User: The target is CysO-cysteine peptidase: MLSIRRDIVDAIVEHARKDHPDEACGVVAGPVGSDRPERFIPMLNAARSPTFYEFDSMDLLRLYREMDDNDEEPVVIYHSHTATEAYPSRTDVSLANEPGAHYVLVSPRDDDTHDFRSFRIVDGEVTEEEVQVIDGE

The starting nanobody, numbered sequentially: QVQLVQSGGGLVQAGGSLRLSCAASVRYSEILTWGWYRQAPGKQRELVADIKLLGPINYADSGKGRFTISRDNAKNTVYLQMNRLKPEDTAVYYCHAKMLTEDGREAWGQGTQVTVSS

In silico complex, binder last:
């Protein structure tokens, strides 16, 4: 189960809508070992593609230096689908090498609706999990 | 200098399994690409599998479906699980890391012999 604040969900959805038709991607960091997504970190899709996402290596260097300085780790790794359902493709599974993270997919359906789904991806095995949206402080 | 210390390997019968380990002297988050190469006698060194940080896992065709690469972030260790081993898998296996740095420096482990008898 993924417990996530509404403001973070809204930020992810907003990023997905803003980057359309390219896939949006990014991270939600949280304290090491907490499983609490706390800090929304939108990232540039270096692929600039409607069907693929990729992180630039210099952006990764900055991301991990910042998280290490704050004693954080990636809790959520998210990306958007622009023309397909919010379910991991075979390519998405090949990109998933953080078994402890929640892999979130968002698919904007129209101007007012979207799909927001969370998955565990361990050794190429995809398991969908419940998303509990928390109204935070 | 980054140290990559390998363990595992050895002699195994065809159809058997081995797990190789490679521990880094730095945190996993300092490594952009981390994985395994092998070199059989009389052959060139070839990729077996690697993991890119927040990126793809890649497998060479020769081990695809039989080999699994994984990373334990807490232990700063990468593993290669090799199942259904064949005599053709006999080689020296090398851990390899490309650093998450501006210059992309590389490090190699000491090598581990894997021998698969028929």
């Amino acid at each position: 189960m993924l417990s996530i604040r509404r403001d973070i969900v809204d930020a992810i959805v907003e990023h997905a809508r803003k980057d359309h038709p390219d896939e949006a991607c990014g991270v939600v960091a949280g304290p090491v070992g907490s499983d609490r997504p706390e800090r929304f970190i939108p990232m540039l899709n270096a692929a600039r593609s409607p069907t693929f996402y990729e992180f630039d290596s210099m952006d990764l260097l900055r991301l991990y230096r910042e998280m290490d300085d704050n004693d954080e780790e990636p809790v959520v790794i998210y990306h958007s689908h622009t023309a397909t359902e919010a379910y991991p493709s075979r390519t998405d599974v090949s990109l998933a090498n953080e078994p402890g993270a929640h892999y979130v997919l968002v698919s904007p359906r129209d101007d007012d609706t979207h799909d927001f789904r969370s998955f565990r991806i361990v050794d190429g095995e995809v398991t969908e999990e419940e998303v509990q949206v928390i109204d935070g402080e | 200098q980054v140290q990559l210390v390998q363990s595992g390997g050895g002699l195994v019968q065809a159809g058997g399994s081995l797990r190789l380990s490679c521990a880094a002297s730095v945190r996993y988050s300092e490594i952009l690409t981390w994985g395994w190469y092998r070199q059989a006698p009389g052959k060139q060194r070839e990729l077996v599998a690697d993991i890119k940080l927040l990126g793809p896992i890649n497998y060479a065709d020769s081990g695809k479906g039989r080999f699994t690469i994984s990373r334990d972030n807490a232990k700063n260790t990468v593993y290669l699980q090799m199942n259904r081993l064949k005599p053709e898998d006999t080689a020296v296996y090398y851990c390899h890391a490309k650093m998450l740095t501006e210059d992309g420096r590389e490090a190699w482990g000491q090598g581990t012999q894997v021998t698969v008898s028929s």

Advisor: All structures and binding effects here are computed, and would need experiments to confirm them.

User: Binder Leu54, in CDR2, rests against target Phe55, Leu60, Tyr64, Ile77 and Glu98. Does Leu54→Phe strengthen, weaken or preserve binding?

Advisor: Weakens it greatly, by this estimate. No reliable binding arrangement emerges, so this mostly hydrophobic pocket may be too tight for a ring.

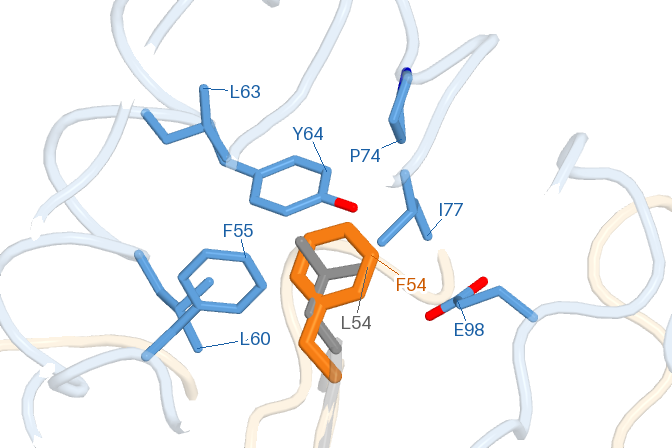
Leu54→Phe, old side chain gray and new orange, with target residues including Phe55, Leu60 and Tyr64 in blue. The close-ups each come from a single predicted structure, whose polar contacts are dashed; some don't hold up in repeat predictions, and the text doesn't count them.

User: Binder Tyr28 grazes target Glu98, Glu30 has no steady partner, and Pro56 meets target Leu95. With Tyr28→Ile/Glu30→Ser/Pro56→Arg, would binding stay the same?

Advisor: No, it is predicted to decrease. Neither new CDR1 residue holds a contact. Arg56 touches target Phe52 and Leu95, and binder Arg27 pairs with target Asp68, but Leu54 loses target Ile77. No single swap can be blamed.

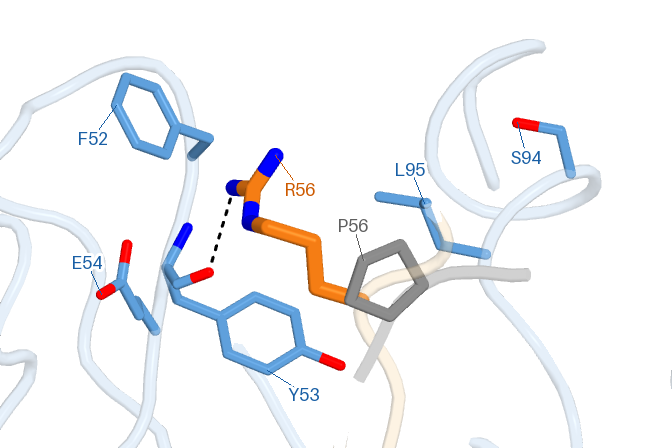
Pro56→Arg beside target Phe52 and Leu95.

User: Binder Arg27 brushes target Asp68, Lys52 salt-bridges target Glu54, and Glu102 touches target Met58. What is the expected effect of Arg27→Asn/Lys52→Leu/Glu102→Val?

Advisor: It is expected to diminish binding. Leu52 keeps a backbone hydrogen bond to target Asn97, Asn27 disengages, and Val102 only skims target Met58 and Leu61. Losing the salt bridge may contribute.

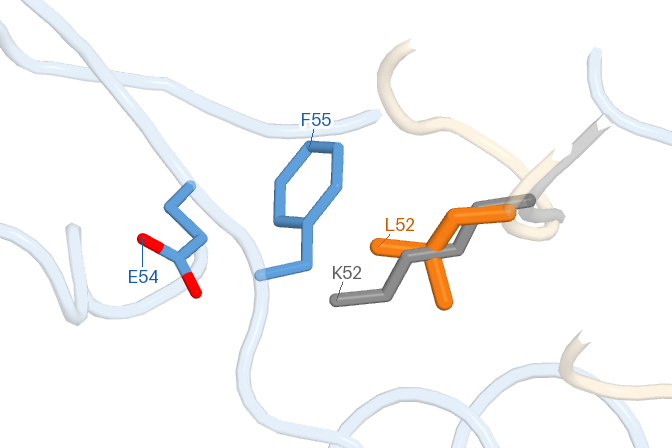
Lys52→Leu beside target Glu54 and Phe55.

User: Binder Tyr28 hardly reaches target Glu98. What is your best estimate for Tyr28→Pro?

Advisor: Predicted binding is about unchanged, and the swap is not kept. Pro28 has no stable contact, suggesting the tyrosine adds little. Elsewhere, Arg27 pairs with target Asp68, while the contact with target Ile77 and a backbone bond to target Ser94 disappear.

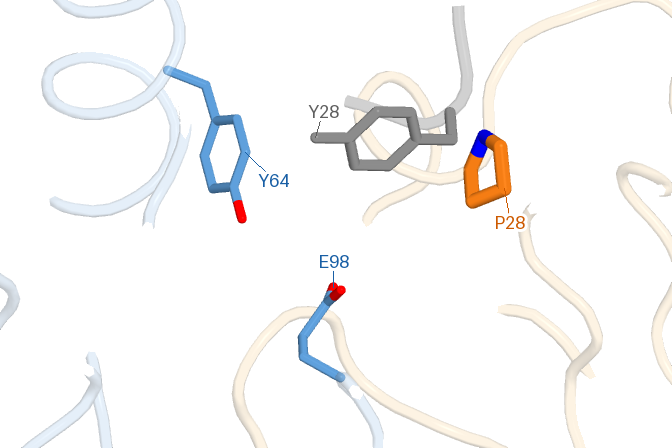
Tyr28→Pro near target Tyr64 and Glu98.

User: The backbone of binder Gly55 hydrogen-bonds to target Asn97. If Gly55→Gln were the only difference, would binding hold steady?

Advisor: No, modelled binding falls sharply. Gln55 keeps that bond, adds one to target Phe55's backbone and touches target Leu60, so contacts don't explain the loss. Perhaps this turn needs a backbone shape that glycine adopts most easily.

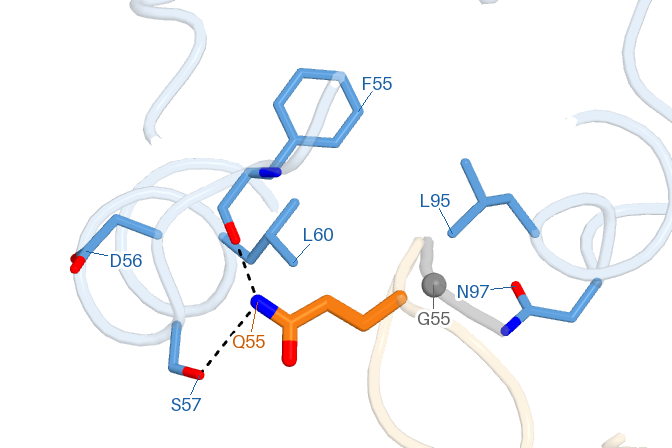
Gly55→Gln among target Phe55, Leu60 and Asn97.

User: What should I expect from Leu54→His, where the leucine fills the pocket around target Phe55 and Ile77?

Advisor: Much weaker predicted binding. His54 touches target Phe55, Leu60 and Tyr64, hydrogen-bonding to the last, but loses Ile77 and Glu98. Binder Arg27 and Tyr28 gain contacts, while binder Ile57 loses its hold and Arg71 its salt bridge. A polar ring probably fits this greasy pocket poorly.

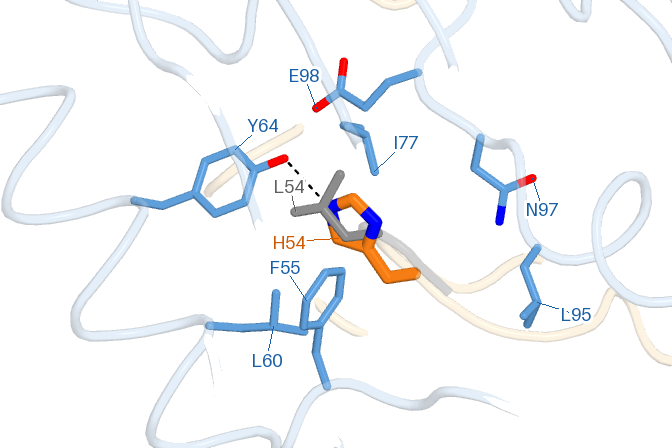
Leu54→His among target Phe55, Tyr64 and Ile77.

User: Binder Leu32 touches target Ser57, Leu54 occupies that pocket, and Leu100 lies on target Leu60 and Leu61. Does Leu32→Phe/Leu54→Phe/Leu100→Phe strengthen, weaken or preserve binding?

Advisor: Weakens it severely, by this estimate, leaving no trustworthy complex. Phe54 does similar damage alone and could account for this.

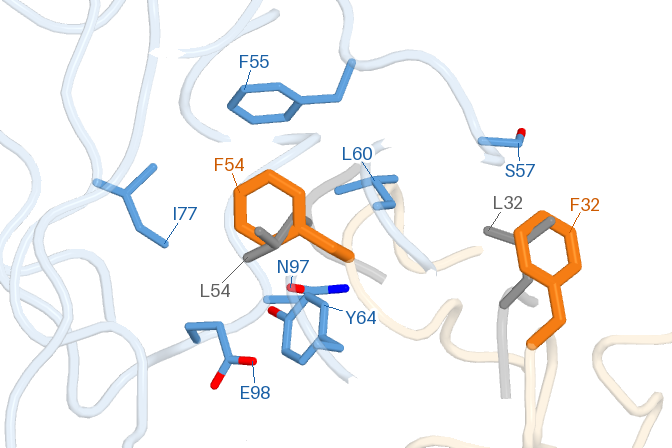
Leu54→Phe and Leu32→Phe near target Phe55, Ser57 and Leu60.

User: Binder Leu32 meets target Ser57, Lys52 pairs with target Glu54, and Thr101 grazes target Leu61. Would Leu32→Ala/Lys52→Ser/Thr101→Asp leave binding unchanged?

Advisor: No, computed binding decreases. Ala32 loses contact, Ser52 retains only the backbone bond, and Asp101 remains marginal. Leu54 also slips off target Glu98. The shorter side chains at 32 and 52 probably cannot reach their partners.

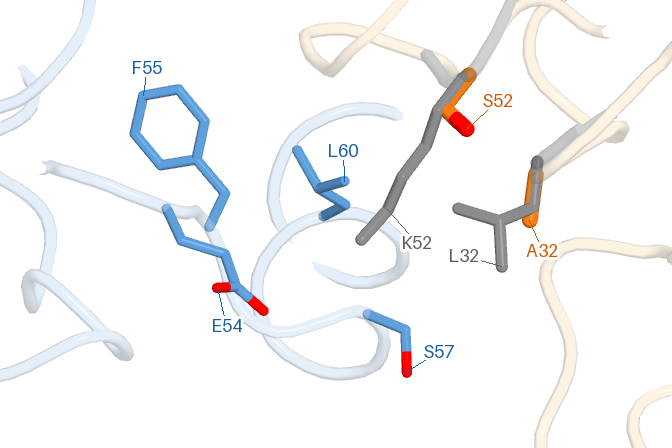
Lys52→Ser and Leu32→Ala near target Glu54 and Ser57.

User: In CDR3, Leu100 leans on the target helix at Leu60 and Leu61. Briefly, what does Leu100→Ile do?

Advisor: It is expected to diminish binding. Ile100 touches the same residues, so the cause is unclear; branching nearer the backbone may fit this helix face less snugly.

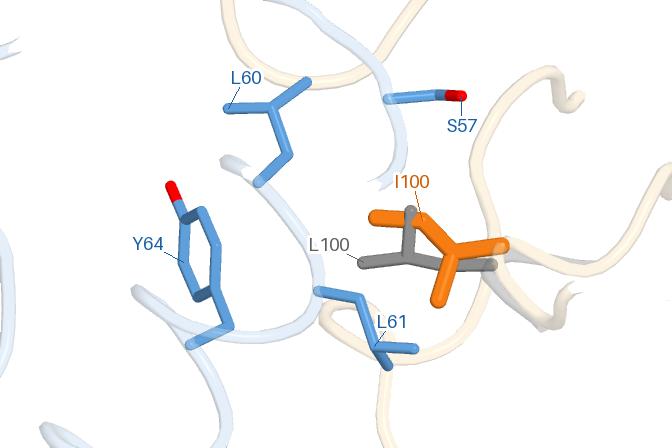
Leu100→Ile against target Leu60 and Leu61.

User: Binder Tyr28 skims target Glu98, Ile51 contacts target Asn97, and Leu53 rests on target Tyr64. How do you estimate Tyr28→Glu/Ile51→Arg/Leu53→Phe fares?

Advisor: Predicted binding is far weaker, and the nanobody cannot be placed with confidence. Extra bulk and charge in CDR2 may disturb its fit, though the effects cannot be separated.

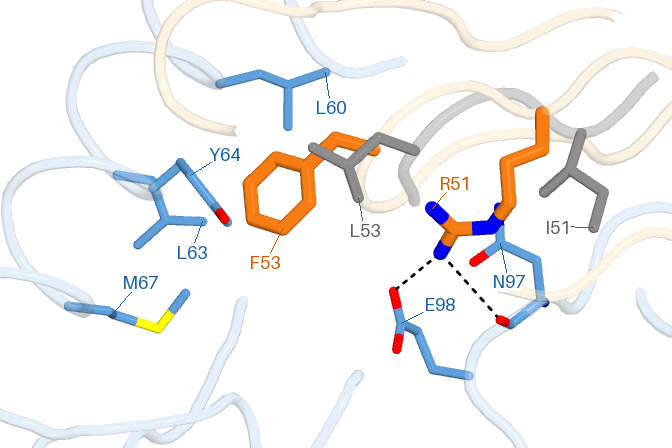
Leu53→Phe and Ile51→Arg near target Tyr64 and Asn97.

User: Binder Tyr28 lies near target Glu98, Gly55 bonds to target Asn97, and Leu100 covers target Leu60 and Leu61. Would binding be the same with Tyr28→Met/Gly55→Trp/Leu100→Val?

Advisor: No, it is predicted to drop steeply, with no dependable structure. Replacing the glycine is a plausible cause, given the glutamine result.

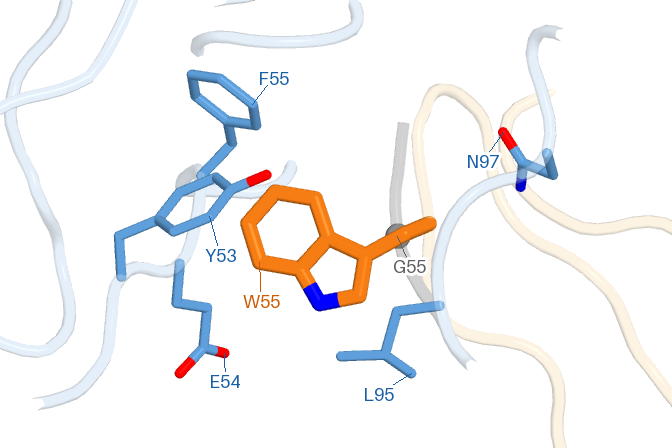
Gly55→Trp near target Phe55, Leu95 and Asn97.

User: What is expected of Leu54→Tyr, replacing the leucine between target Phe55, Leu60 and Tyr64?

Advisor: Greatly diminished binding is expected, and the contacts are uncertain. Phenylalanine, histidine and tyrosine all fare badly, suggesting that the pocket dislikes flat, rigid rings whatever their polarity.

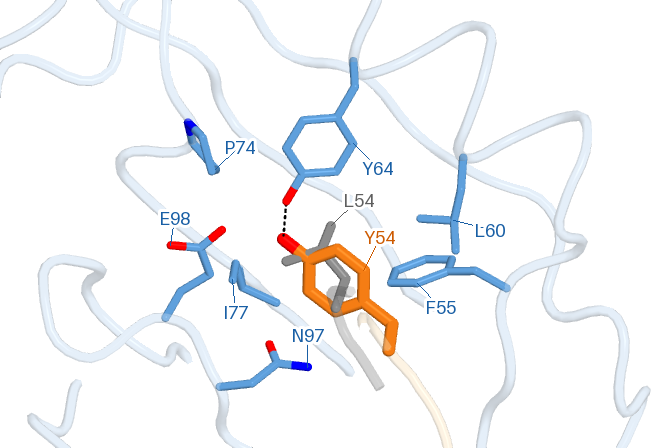
Leu54→Tyr among target Phe55, Leu60 and Tyr64.

User: Binder Arg27 and Tyr28 lightly touch target Asp68 and Glu98, respectively, while Leu100 meets target Leu60 and Leu61. Does Arg27→Trp/Tyr28→Trp/Leu100→Phe help, hurt or neither?

Advisor: Hurts badly, by this estimate, and no convincing complex forms. The large rings may crowd the interface. Every candidate replacing Leu100 has lost ground, though only isoleucine is tested alone.

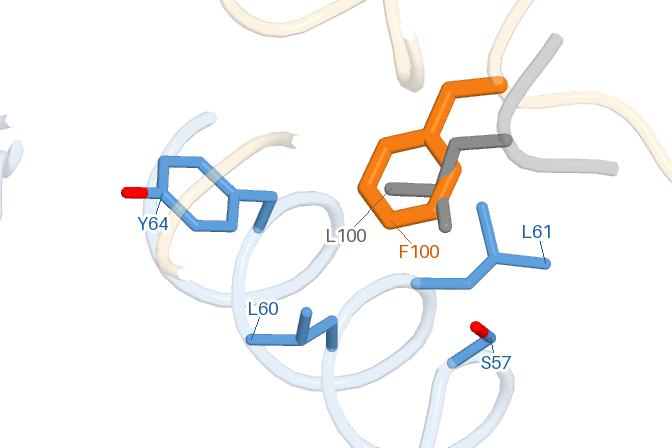
Leu100→Phe beside target Leu60, Leu61 and Tyr64.

User: Binder Leu53 sits against target Tyr64. With Leu53→Ile alone, would binding remain the same?

Advisor: No, it is predicted to increase, and this candidate replaces the starting sequence as the working design. Ile53 still meets target Tyr64, while Leu54 leaves target Glu98. Arg27 pairs with target Asp68, but weaker candidates share that bridge. Isoleucine's branching may instead steady the loop or suit the ring better.

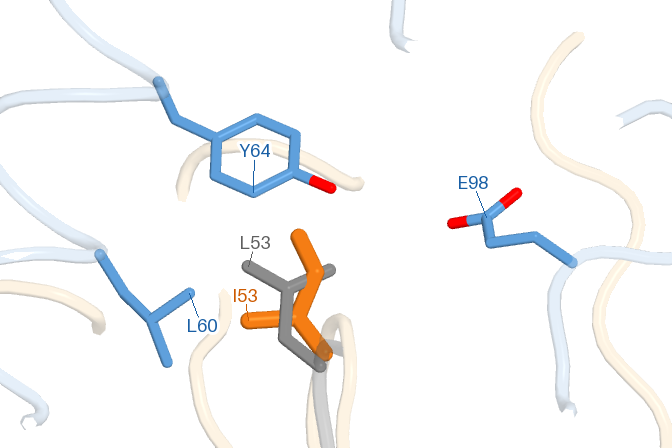
Leu53→Ile beside target Leu60, Tyr64 and Glu98.

User: Binder Arg27 now salt-bridges target Asp68, and the Lys52 and Gly55 backbones bond to target Asn97. What is the expected effect of Arg27→Asp/Lys52→Val/Gly55→Ala?

Advisor: Far weaker binding is expected than for the working design, with no reliable placement. Asp27 could repel target Asp68, and even alanine may strain the glycine turn.

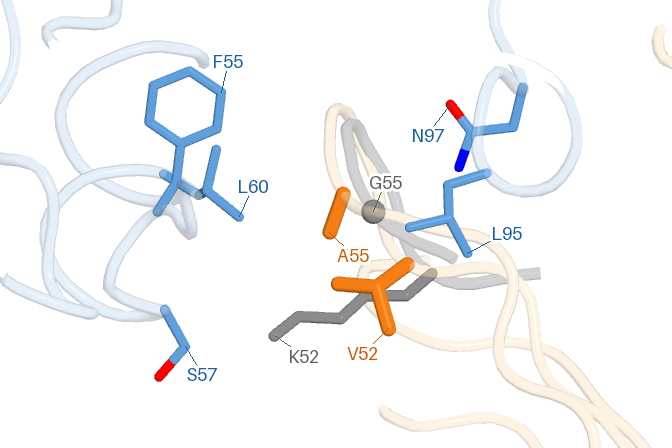
Lys52→Val and Gly55→Ala near target Phe55 and Asn97.

User: Binder Glu102 contacts target Met58. Does Glu102→Phe strengthen, weaken or preserve binding?

Advisor: Roughly preserves it, by this estimate, so Glu102 stays. Phe102 covers target Met58 and Leu61, and Leu100's backbone bonds to target Arg65. These extra contacts apparently bring little net benefit.

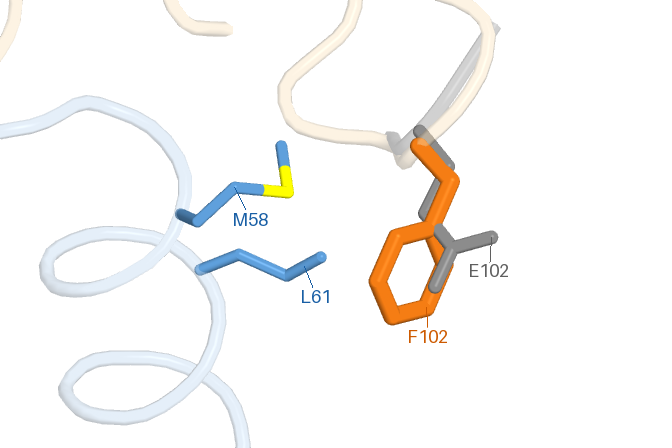
Glu102→Phe against target Met58 and Leu61.

User: Binder Ser29 touches target Tyr64 and hydrogen-bonds to target Asp68, Thr33 has no steady partner, and Pro56 meets target Leu95. Would Ser29→Thr/Thr33→Ile/Pro56→Leu leave binding as it is?

Advisor: No, predicted binding increases, and all three swaps are kept. Thr29 retains target Tyr64 without the hydrogen bond, Ile33 makes no lasting contact, and Leu56 spans target Ser94 and Leu95. That broader packing may help, but no candidate isolates it.

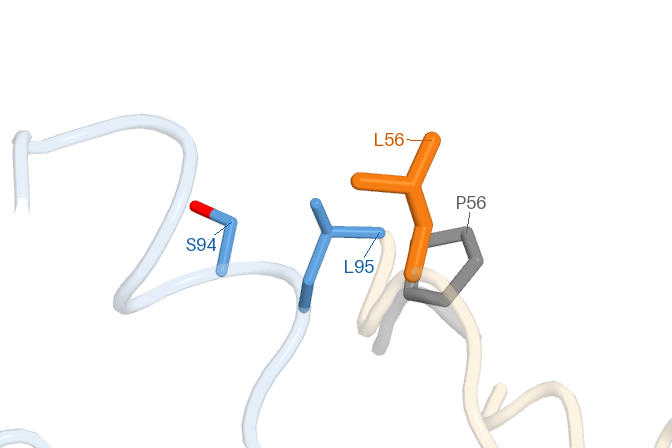
Pro56→Leu against target Ser94 and Leu95.

User: Which design is best overall?

Advisor: The one carrying Ser29→Thr/Thr33→Ile/Leu53→Ile/Pro56→Leu, with a confidently modelled interface and far better predicted binding than the start: QVQLVQSGGGLVQAGGSLRLSCAASVRYTEILIWGWYRQAPGKQRELVADIKILGLINYADSGKGRFTISRDNAKNTVYLQMNRLKPEDTAVYYCHAKMLTEDGREAWGQGTQVTVSS

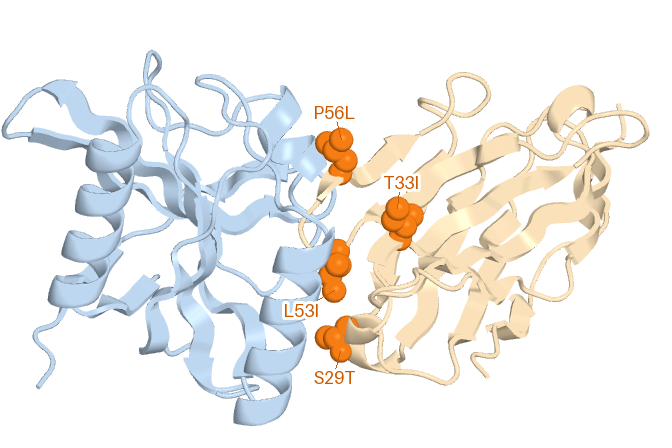
The final complex, target pale blue and binder pale orange, with changed side chains as orange spheres.

User: What does this target want from a binder?

Advisor: The predictions favor a closely fitted, aliphatic CDR2: Leu54 in the pocket of target Phe55, Leu60, Tyr64 and Ile77, Ile53 on target Tyr64, and possibly Leu56 over target Ser94 and Leu95. In CDR3, they favor Leu100 against the helix bearing target Leu60 and Leu61.

Polar contacts surround this core. The backbones of binder Lys52 and Gly55 bond to target Asn97, and that of binder Ile57 to target Ser94, while framework Arg71 and Asn73 engage target Glu98. Lys52 seems worth keeping, although it is only ever replaced alongside other swaps.

Binder positions 28 and 102 look more tolerant. The predictions argue against rings at 54, replacing Gly55 or Leu100, and assuming that more contacts mean a better fit.